The binder, an antibody Fv, covers a patch of helices, strands and loops on an ASCH domain-containing protein from Rothia nasimurium, where charged side chains lie among aromatic and aliphatic ones. All structures and outcomes here are computational predictions, and none comes from an experiment.

Target: MKALLNGQKTATSSLYRHYVESGEDLPGVGQTELVIDSAGQPVCLLETTRVELVEAHDVTDEFVRAEGEGFDSWDEWWRAHRDFWSQGDEGMPVTPKDLVVCQWVKLVAP

Starting design: VH: EVQLVESGGGLVQPGGSLRLSCAASGFSLTNYAIHWVRKAPGKGLEWVARIIAYNGNSRYADSVKGRFTISADTSKNTAYLQMNSLRAEDTAVYYCSRVGSSSDDEPEYWGQGTLVTVSS VL: DIQMTQSPSSLSASVGDRVTITCRASQDIYDDLAWYQEKPGKAPKLLIYSADNLESGVPSRFSGSRSGTDFTLTISSLQPEDFATYYCQQLYSRDMTFGQGTKVEIK

Predicted complex (target, then binder):
């Protein structure tokens, strides 16, 4: 949240399986999204500038830095995200072969 | 029922070409990565190549890079491995596998393999 | 390339034996290791993912563990259907290297 608003975070990642399960389309280049907080209040408007679909072990250091979450390397990024994505009732397997949606964004409005 | 069926294996001379098919049923190829893994006689398993069918994103083992091309035709629900400039060391059973992307499925499904023999 | 050194290359065991197979990675790969079972004429079958997580439908006699760069597959009480070749695979790097395999044979 804060890194989005100060410009440190210009990318985000998610598991492709969540799009498959929900039936949602991947974000399109030029698509805008409203970010809201836990209370339902608007925070910012983001525009998608680039989208890639890769296996997790193919995520680049460029993308890792663009996520702006304080990671300097793929190793740090992967451990944090694997741990985050593996949290759930079933312990859903998340491995480096899993598909990751890499989405670059720019802040359009606070 | 999820199935992967490899076909297109056979006997070919060194320097020849062969195209393997990995026909998928019971799921949409677009939602997954497809990998090729081979097992040479008397040797272990070796990863060969992978494609993400949604966008065609592909990767290759160094041993096959420049000679093999992986592709997918989502309208036929089939992945392919085009093998050119074949060498004796490419002799193996070739498996395709489905990797990733559904919470309700096995993380990996494998076909039964197709034999490629490269011999004079 | 990350090398996976698997040992032993083969072993003989009887039904009911406890069997232990090891893989050593040439560098830290964290928990990004899978174990496969291969039987003659059949495709490899995933047993263990993320070093110690049992794949759905795999009998509980199979288990995996990690100590640093050393990984272990254990079969607590060998059954007739477990005579097979076992492979580890690292998933940490994009070359996804397999170990050389361990053949478990009937004694």
């Amino acid at each position: 949240m804060k890194a989005l608003l100060n410009g440190q975070k210009t990318a985000t990642s998610s598991l492709y399986r969540h799009y498959v399960e929900s039936g949602e389309d991947l974000p399109g280049v030029g698509q805008t999204e409203l970010v809201i907080d836990s209370a339902g209040q608007p925070v910012c408007l983001l525009e998608t500038t680039r989208v890639e679909l890769v296996e997790a072990h193919d995520v680049t250091d460029e993308f890792v830095r663009a996520e702006g979450e304080g990671f300097d390397s793929w190793d740090e990024w992967w451990r944090a995200h694997r741990d985050f994505w593996s949290q759930g009732d079933e312990g859903m397997p998340v491995t480096p072969k899993d598909l990751v949606v890499c989405q670059w964004v720019k802040l359009v409005a606070p | 029922e999820v199935q992967l069926v490899e076909s297109g294996g056979g006997l070919v001379q060194p320097g020849g070409s062969l195209r393997l098919s990995c026909a998928a049923s019971g799921f949409s190829l677009t939602n997954y990565a497809i990998h090729w893994v081979r097992k040479a006689p008397g040797k272990g398993l070796e990863w060969v190549a992978r494609i993400i069918a949604y966008n065609g994103n592909s990767r290759y083992a160094d041993s096959v890079k420049g000679r093999f091309t992986i592709s997918a035709d989502t309208s036929k629900n089939t992945a392919y491995l085009q093998m050119n400039s074949l060498r004796a060391e490419d002799t193996a059973v070739y498996y395709c596998s489905r990797v990733g992307s559904s919470s309700d499925d096995e993380p990996e499904y494998w076909g039964q393999g197709t034999l490629v023999t490269v011999s004079s | 390339d990350i090398q996976m050194t698997q040992s032993p290359s083969s072993l003989s065991a009887s039904v009911g034996d406890r069997v232990t197979i090891t893989c050593r990675a040439s560098q830290d790969i964290y928990d990004d290791l899978a174990w496969y079972q291969e039987k003659p004429g059949k495709a490899p079958k995933l047993l263990i993912y993320s070093a110690d997580n049992l794949e759905s439908g795999v009998p509980s006699r199979f288990s995996g563990s990690r100590s640093g760069t050393d990984f272990t597959l254990t079969i607590s009480s060998l059954q007739p259907e477990d005579f097979a070749t076992y492979y580890c695979q690292q998933l940490y790097s994009r070359d996804m290297t397999f170990g050389q395999g361990t053949k478990v044979e009937i004694k």

Binder residues carry H: (heavy chain) or L: (light chain), and unprefixed residues are the target's. Numbering is sequential along each chain. Each mutant is built on, and compared with, the best design so far.

## Mutant 1

Q: What does L:Q89E/L:R94Y, in CDR-L3, do?

A: It ranks higher and is carried forward. L:Q89 only grazes K97, whereas glutamate forms a salt bridge with it. Position L:94 trades a salt bridge with D58 for ring packing against H57. The trade may be affordable because H:R50 and H:R59 also pair with D58.

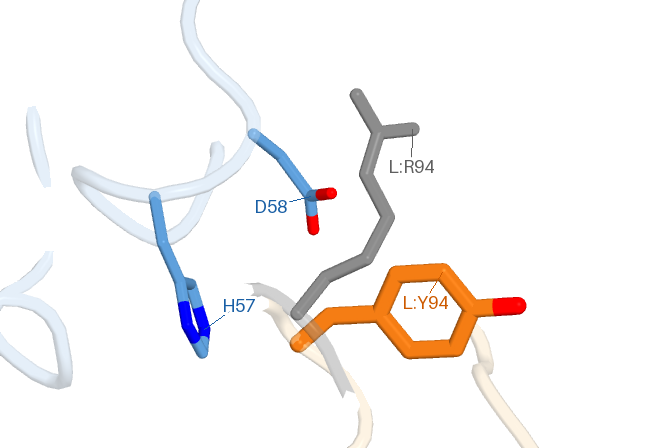
L:R94Y beside H57 and D58, with the old side chain gray, the new one orange and target residues blue. Only one of the repeated predictions is pictured each time, with dashes for its possible hydrogen bonds; a bond that most other predictions lack is treated as absent in the text.

## Mutant 2

Q: How does H:N31V/L:S50Y, in CDR-H1 and CDR-L2, fare?

A: It ranks far lower, and no reliable complex emerges. Valine cannot reproduce the side-chain hydrogen bonding of H:N31, which bonds to Y16. Tyrosine may also be too bulky where L:S50 skims R82 and V94.

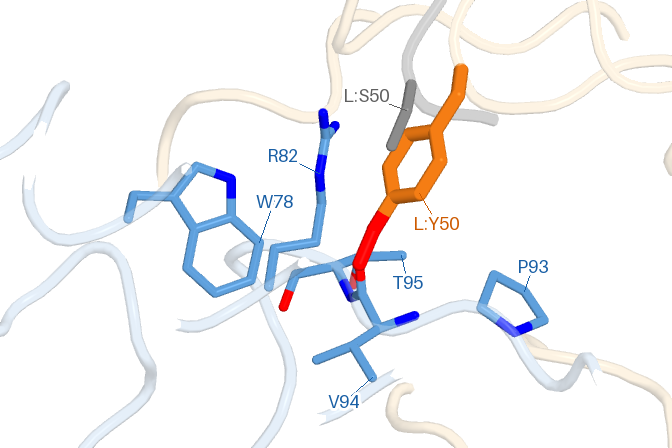
L:S50Y with W78, R82 and V94.

## Mutant 3

Q: What follows from H:N55W/L:Y92W, in CDR-H2 and CDR-L3?

A: Predicted binding is weaker. H:N55 hydrogen-bonds to the backbone of L53, while tryptophan only rests against that residue. L:W92 still packs against W74, so the lost bond is a plausible cost, though neither substitution is tested alone.

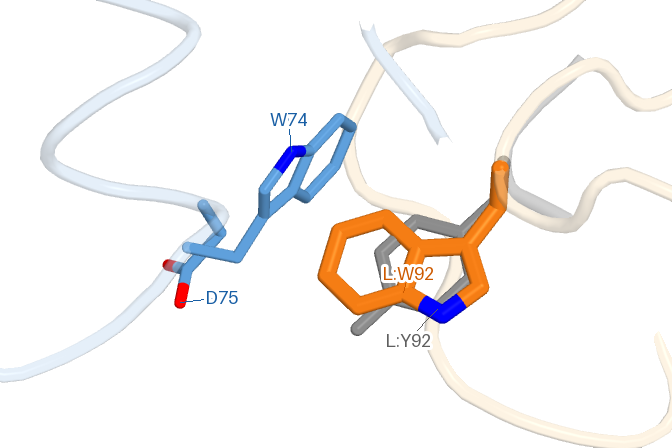
L:Y92W with W74 and D75.

## Mutant 4

Q: What is the effect of L:D32T/L:M96L, in CDR-L1 and CDR-L3?

A: The pair is computed to be favorable and is kept. L:D32 bonds to W78 and R82 but sits near the like-charged D75. Threonine gives up those bonds, retains P96 and adds packing against W74, suggesting that a small uncharged residue suits this spot. L:L96 touches H57 and K97 just as methionine does.

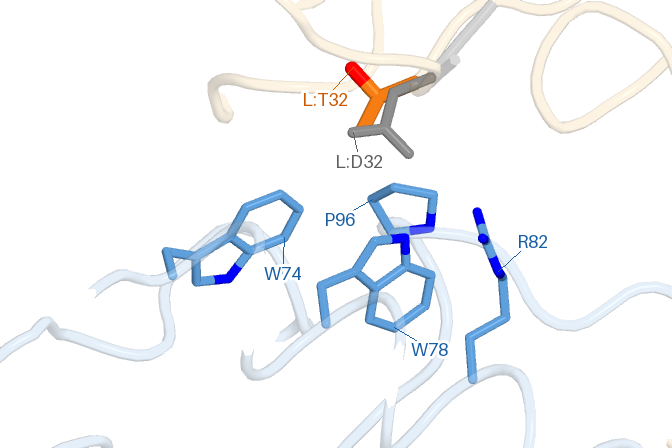
L:D32T among W74, W78, R82 and P96.

## Mutant 5

Q: How does H:S102D/H:S103G, in CDR-H3, compare?

A: It is predicted to be neutral and is not adopted. H:S102 hydrogen-bonds to E21. Aspartate instead forms a salt bridge with R17 but lies near the acidic E21 and D89, so attraction and repulsion may cancel. H:S103 has little contact to lose.

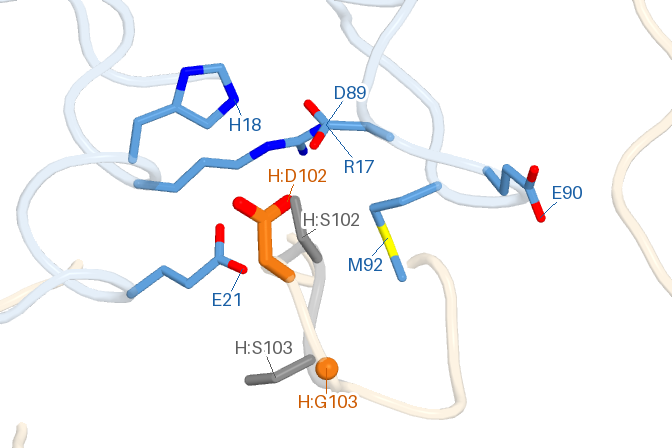
H:S102D/H:S103G near R17, E21 and D89.

## Mutant 6

Q: What happens with H:N31P/H:G100D, in CDR-H1 and CDR-H3?

A: This mutant ranks lower. Proline packs against Y16 and V20 but loses the hydrogen bond to Y16. H:D100 finds no steady partner, and its neighbors H:S101 and H:S102 let go of R17 and E21, perhaps because replacing glycine reshapes the loop.

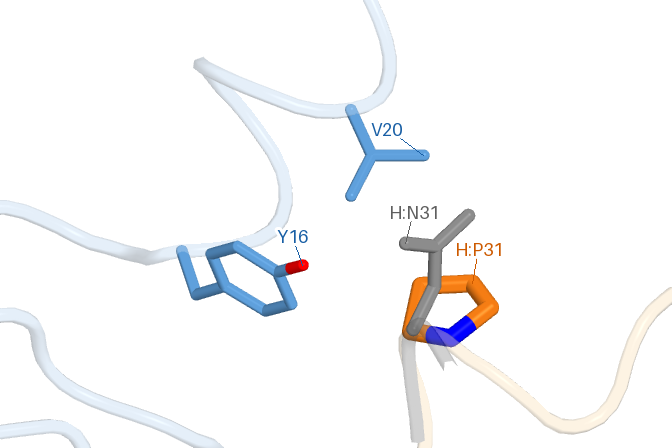
H:N31P beside Y16 and V20.

## Mutant 7

Q: Where does H:S102T/H:E106D, in CDR-H3, rank?

A: About level, so nothing changes hands. Threonine leans on E21 instead of hydrogen-bonding to it, while H:S101 gains a bond to R17 that may compensate. Shortening H:E106 removes only a glancing contact with M92.

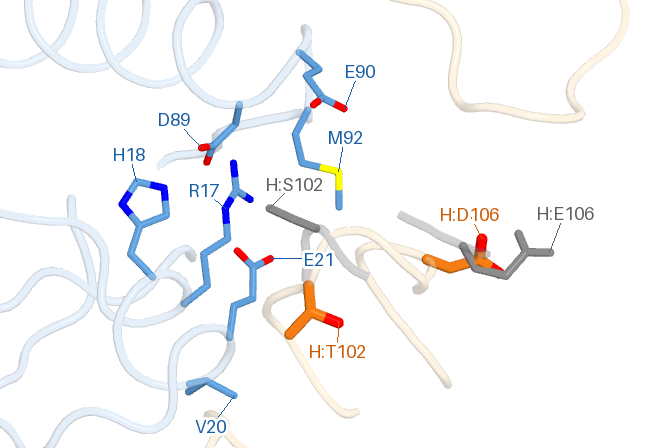
H:S102T/H:E106D near R17, E21 and M92.

## Mutant 8

Q: What does L:D31N/L:Y92P, in CDR-L1 and CDR-L3, do?

A: It is predicted to be strongly deleterious. Removing the charge of L:D31 ends its salt bridge with R82, and proline scarcely reaches W74, where the tyrosine ring packs. Both losses could contribute.

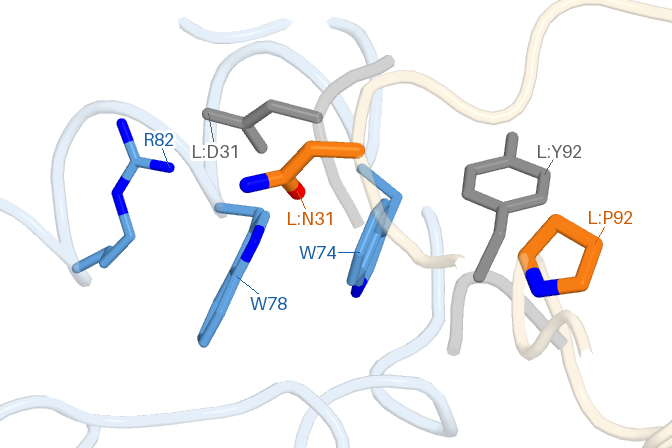
L:D31N/L:Y92P with W74, W78 and R82.

## Mutant 9

Q: How does H:N57G/H:E106F, in CDR-H2 and CDR-H3, fare?

A: Predicted binding is essentially unchanged, and the mutant is set aside. Glycine drops a faint contact with L53 and V54, and phenylalanine brushes M92 as lightly as glutamate does. Both positions appear peripheral.

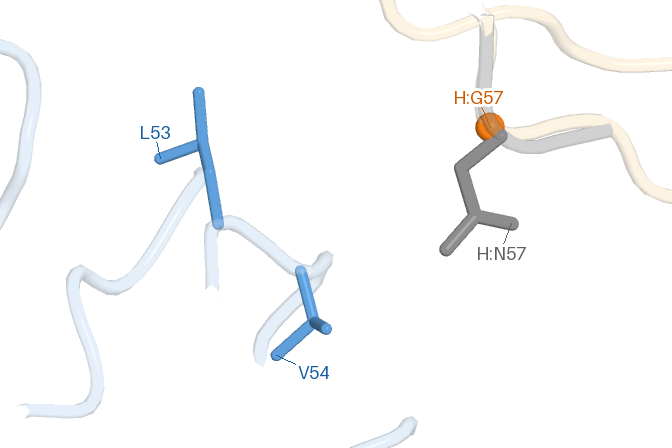
H:N57G near L53 and V54.

## Mutant 10

Q: What comes of H:Y54F/L:Y49V, in CDR-H2 and the light framework?

A: The pair is computed to be neutral and is not kept. Phenylalanine preserves the packing against L26 and L53, so the hydroxyl seems dispensable. At L:49, contact shifts from P93 to T95.

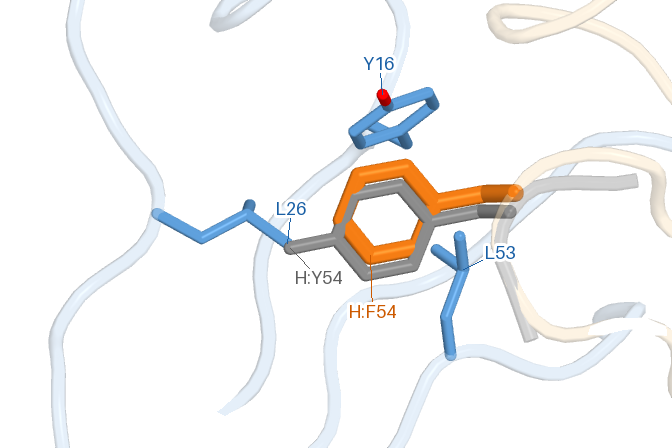
H:Y54F with Y16, L26 and L53.

## Mutant 11

Q: What is the effect of H:A33Y/L:T32I, in CDR-H1 and CDR-L1?

A: It is computed to be highly unfavorable, with no dependable binding pose. H:A33 lies just within reach of E55 and L99, and L:T32 fits against W74 and P96. Both substitutions add bulk, so crowding is a possible cause.

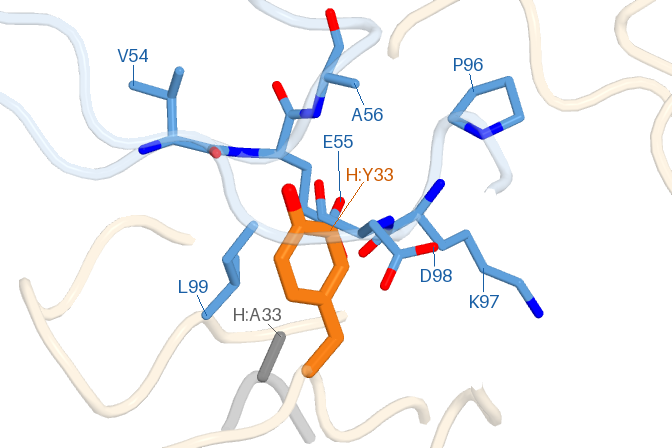
H:A33Y, laid onto the earlier design's pose, near E55, K97 and L99.

## Mutant 12

Q: How does H:P107S/L:E89Q, in CDR-H3 and CDR-L3, compare?

A: Predicted binding is weaker. Serine loses the packing of H:P107 against P93, and nearby contacts with R17 and E21 fall away. L:E89 only grazes K97 in the best design so far, and glutamine hydrogen-bonds to it, which makes the lost proline the likelier cause.

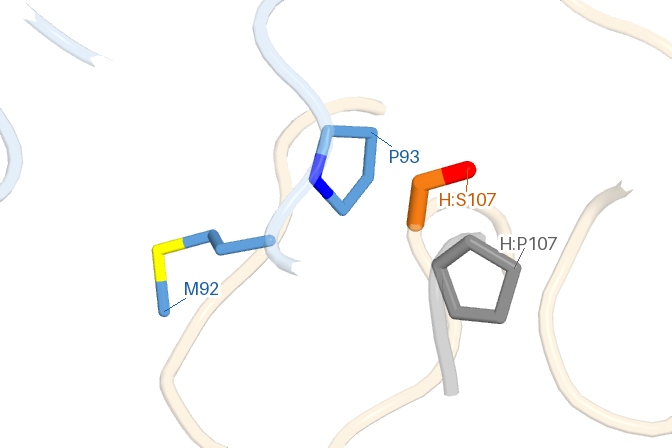
H:P107S beside M92 and P93.

## Mutant 13

Q: Where does H:Y54N/L:Y49L, in CDR-H2 and the light framework, rank?

A: It ranks about the same and is not adopted. Asparagine gives up L26, keeps L53 and adds a hydrogen bond to Y16. Leucine covers both P93 and T95. Neither site seems to require a ring.

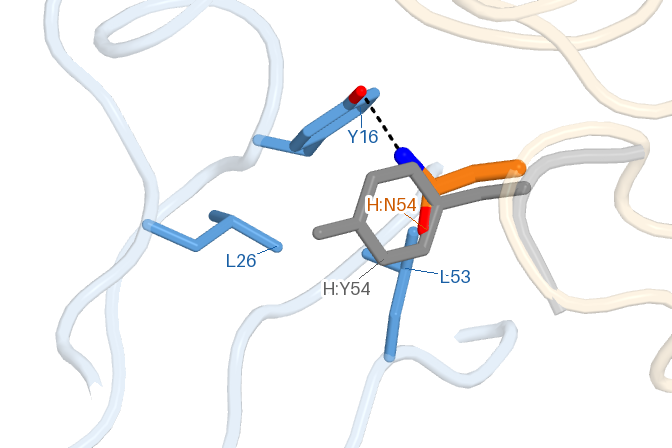
H:Y54N with Y16, L26 and L53.

## Mutant 14

Q: What does L:L91D/L:Y92F, in CDR-L3, do?

A: Predicted binding is much weaker. L:L91 packs against P96 and K97 and bonds to H57 through its backbone. Aspartate keeps the packing and gains a salt bridge with K97 but loses the H57 bond. Burying a charge may cost more than the bridge returns. L:F92 still meets W74.

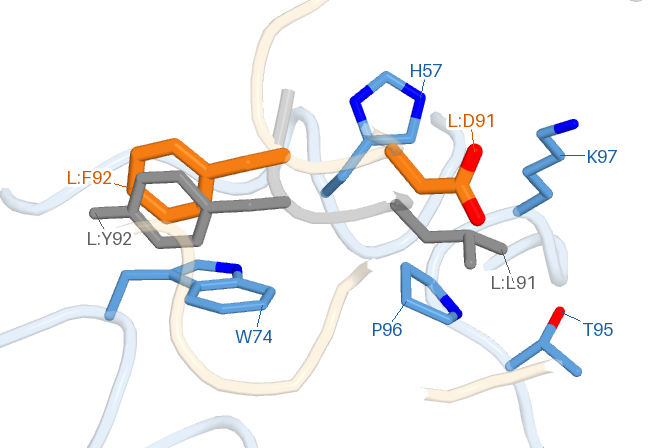
L:L91D/L:Y92F with H57, W74, P96 and K97.

## Mutant 15

Q: What follows from H:N55H/L:Y92D, in CDR-H2 and CDR-L3?

A: The pair is predicted to be severely deleterious. Histidine preserves the bond to the backbone of L53. Aspartate, however, hardly contacts W74, and neighboring L:L91 loses its bond to H57. This points toward the missing ring at L:92.

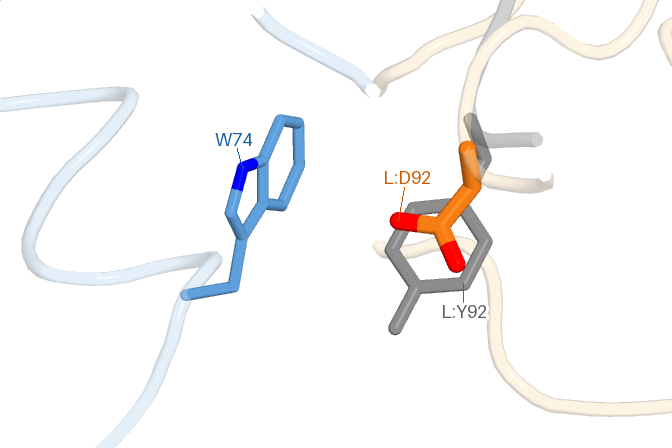
L:Y92D beside W74.

## Mutant 16

Q: How does L:L91R/L:Y92F, in CDR-L3, fare?

A: It ranks far lower. Arginine retains leucine's contacts with H57, P96 and K97 but brings a positive charge close to K97, a probable source of repulsion. L:F92 stays against W74, although a cost from its missing hydroxyl cannot be excluded.

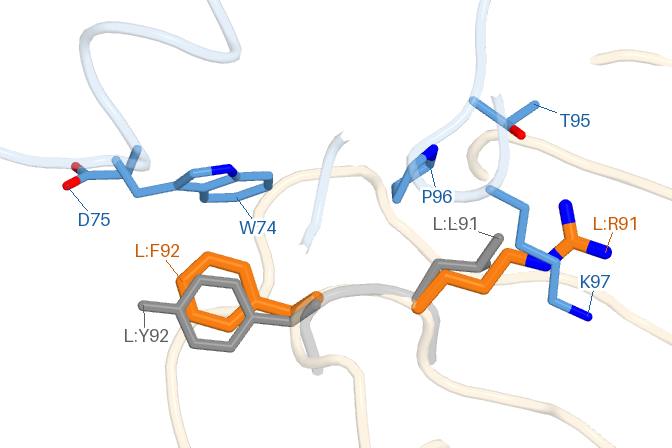
L:L91R/L:Y92F near W74, P96 and K97.

## Mutant 17

Q: What happens with H:S101T/L:L91Y, in CDR-H3 and CDR-L3?

A: The result is computed to be very unfavorable. Threonine loses the contact of H:S101 with R17. Tyrosine keeps leucine's partners and adds T95, yet H:H35 stops packing against K97 and H:P107 against P93. The larger ring may displace its neighbors, but the contacts do not fully explain the drop.

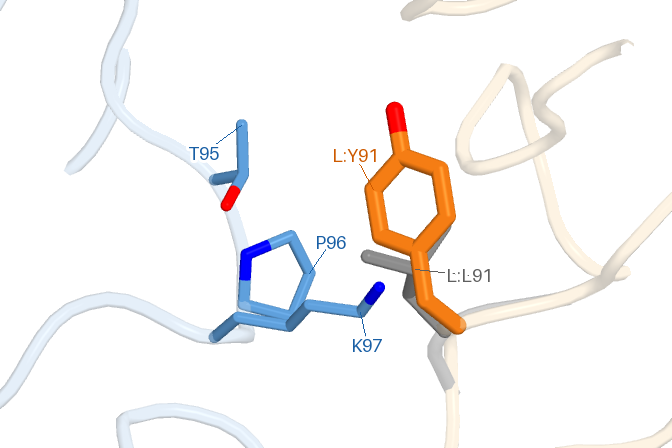
L:L91Y with T95, P96 and K97.

## Mutant 18

Q: What comes of L:L91R/L:L96I, in CDR-L3?

A: Predicted binding is far weaker. Arginine reaches E55 for a salt bridge, but it leaves P96 and again sits near the like-charged K97. Isoleucine keeps H57 and loses K97. Together they appear to disrupt the nonpolar packing around that lysine.

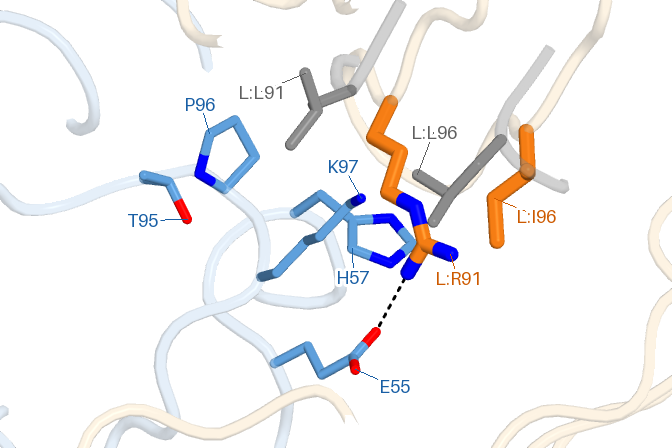
L:L91R/L:L96I among E55, H57, P96 and K97.

## What the target wants

The best design overall is mutant 4, which carries L:D32T/L:Q89E/L:R94Y/L:M96L. It ranks higher than the start, and its interface is predicted with confidence.

Final design: VH: EVQLVESGGGLVQPGGSLRLSCAASGFSLTNYAIHWVRKAPGKGLEWVARIIAYNGNSRYADSVKGRFTISADTSKNTAYLQMNSLRAEDTAVYYCSRVGSSSDDEPEYWGQGTLVTVSS VL: DIQMTQSPSSLSASVGDRVTITCRASQDIYDTLAWYQEKPGKAPKLLIYSADNLESGVPSRFSGSRSGTDFTLTISSLQPEDFATYYCEQLYSYDLTFGQGTKVEIK

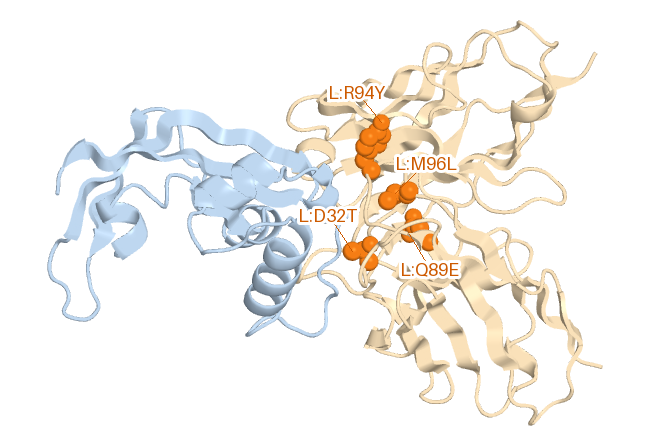
The final complex, with the target pale blue, the binder pale orange and side chains that differ from the start as orange spheres.

Because substitutions come in pairs, individual preferences are inferences. The predictions favor nonpolar packing around H57, W74, P96 and K97: leucine at L:91 and L:96, tyrosine at L:92 and L:94, and a small uncharged threonine at L:32. They also favor proline at H:107 against P93, and hydrogen-bonding side chains at H:31 and H:55 for Y16 and the L53 backbone.

Complementary charges complete the modelled interface. H:R50 and H:R59 meet the acidic E55/D58 patch, H:E108 meets K97, and L:D31 meets R82, though only the last of these is varied. H:54, H:57, H:102, H:103, H:106 and L:49 tolerate the substitutions tried.

The predictions argue against charge or a large ring at L:91, loss of the ring at L:92, and probably extra bulk at H:33, L:32 or L:50. A new salt bridge is not enough by itself to strengthen predicted binding, especially when it lies near a like charge or replaces a well-packed leucine.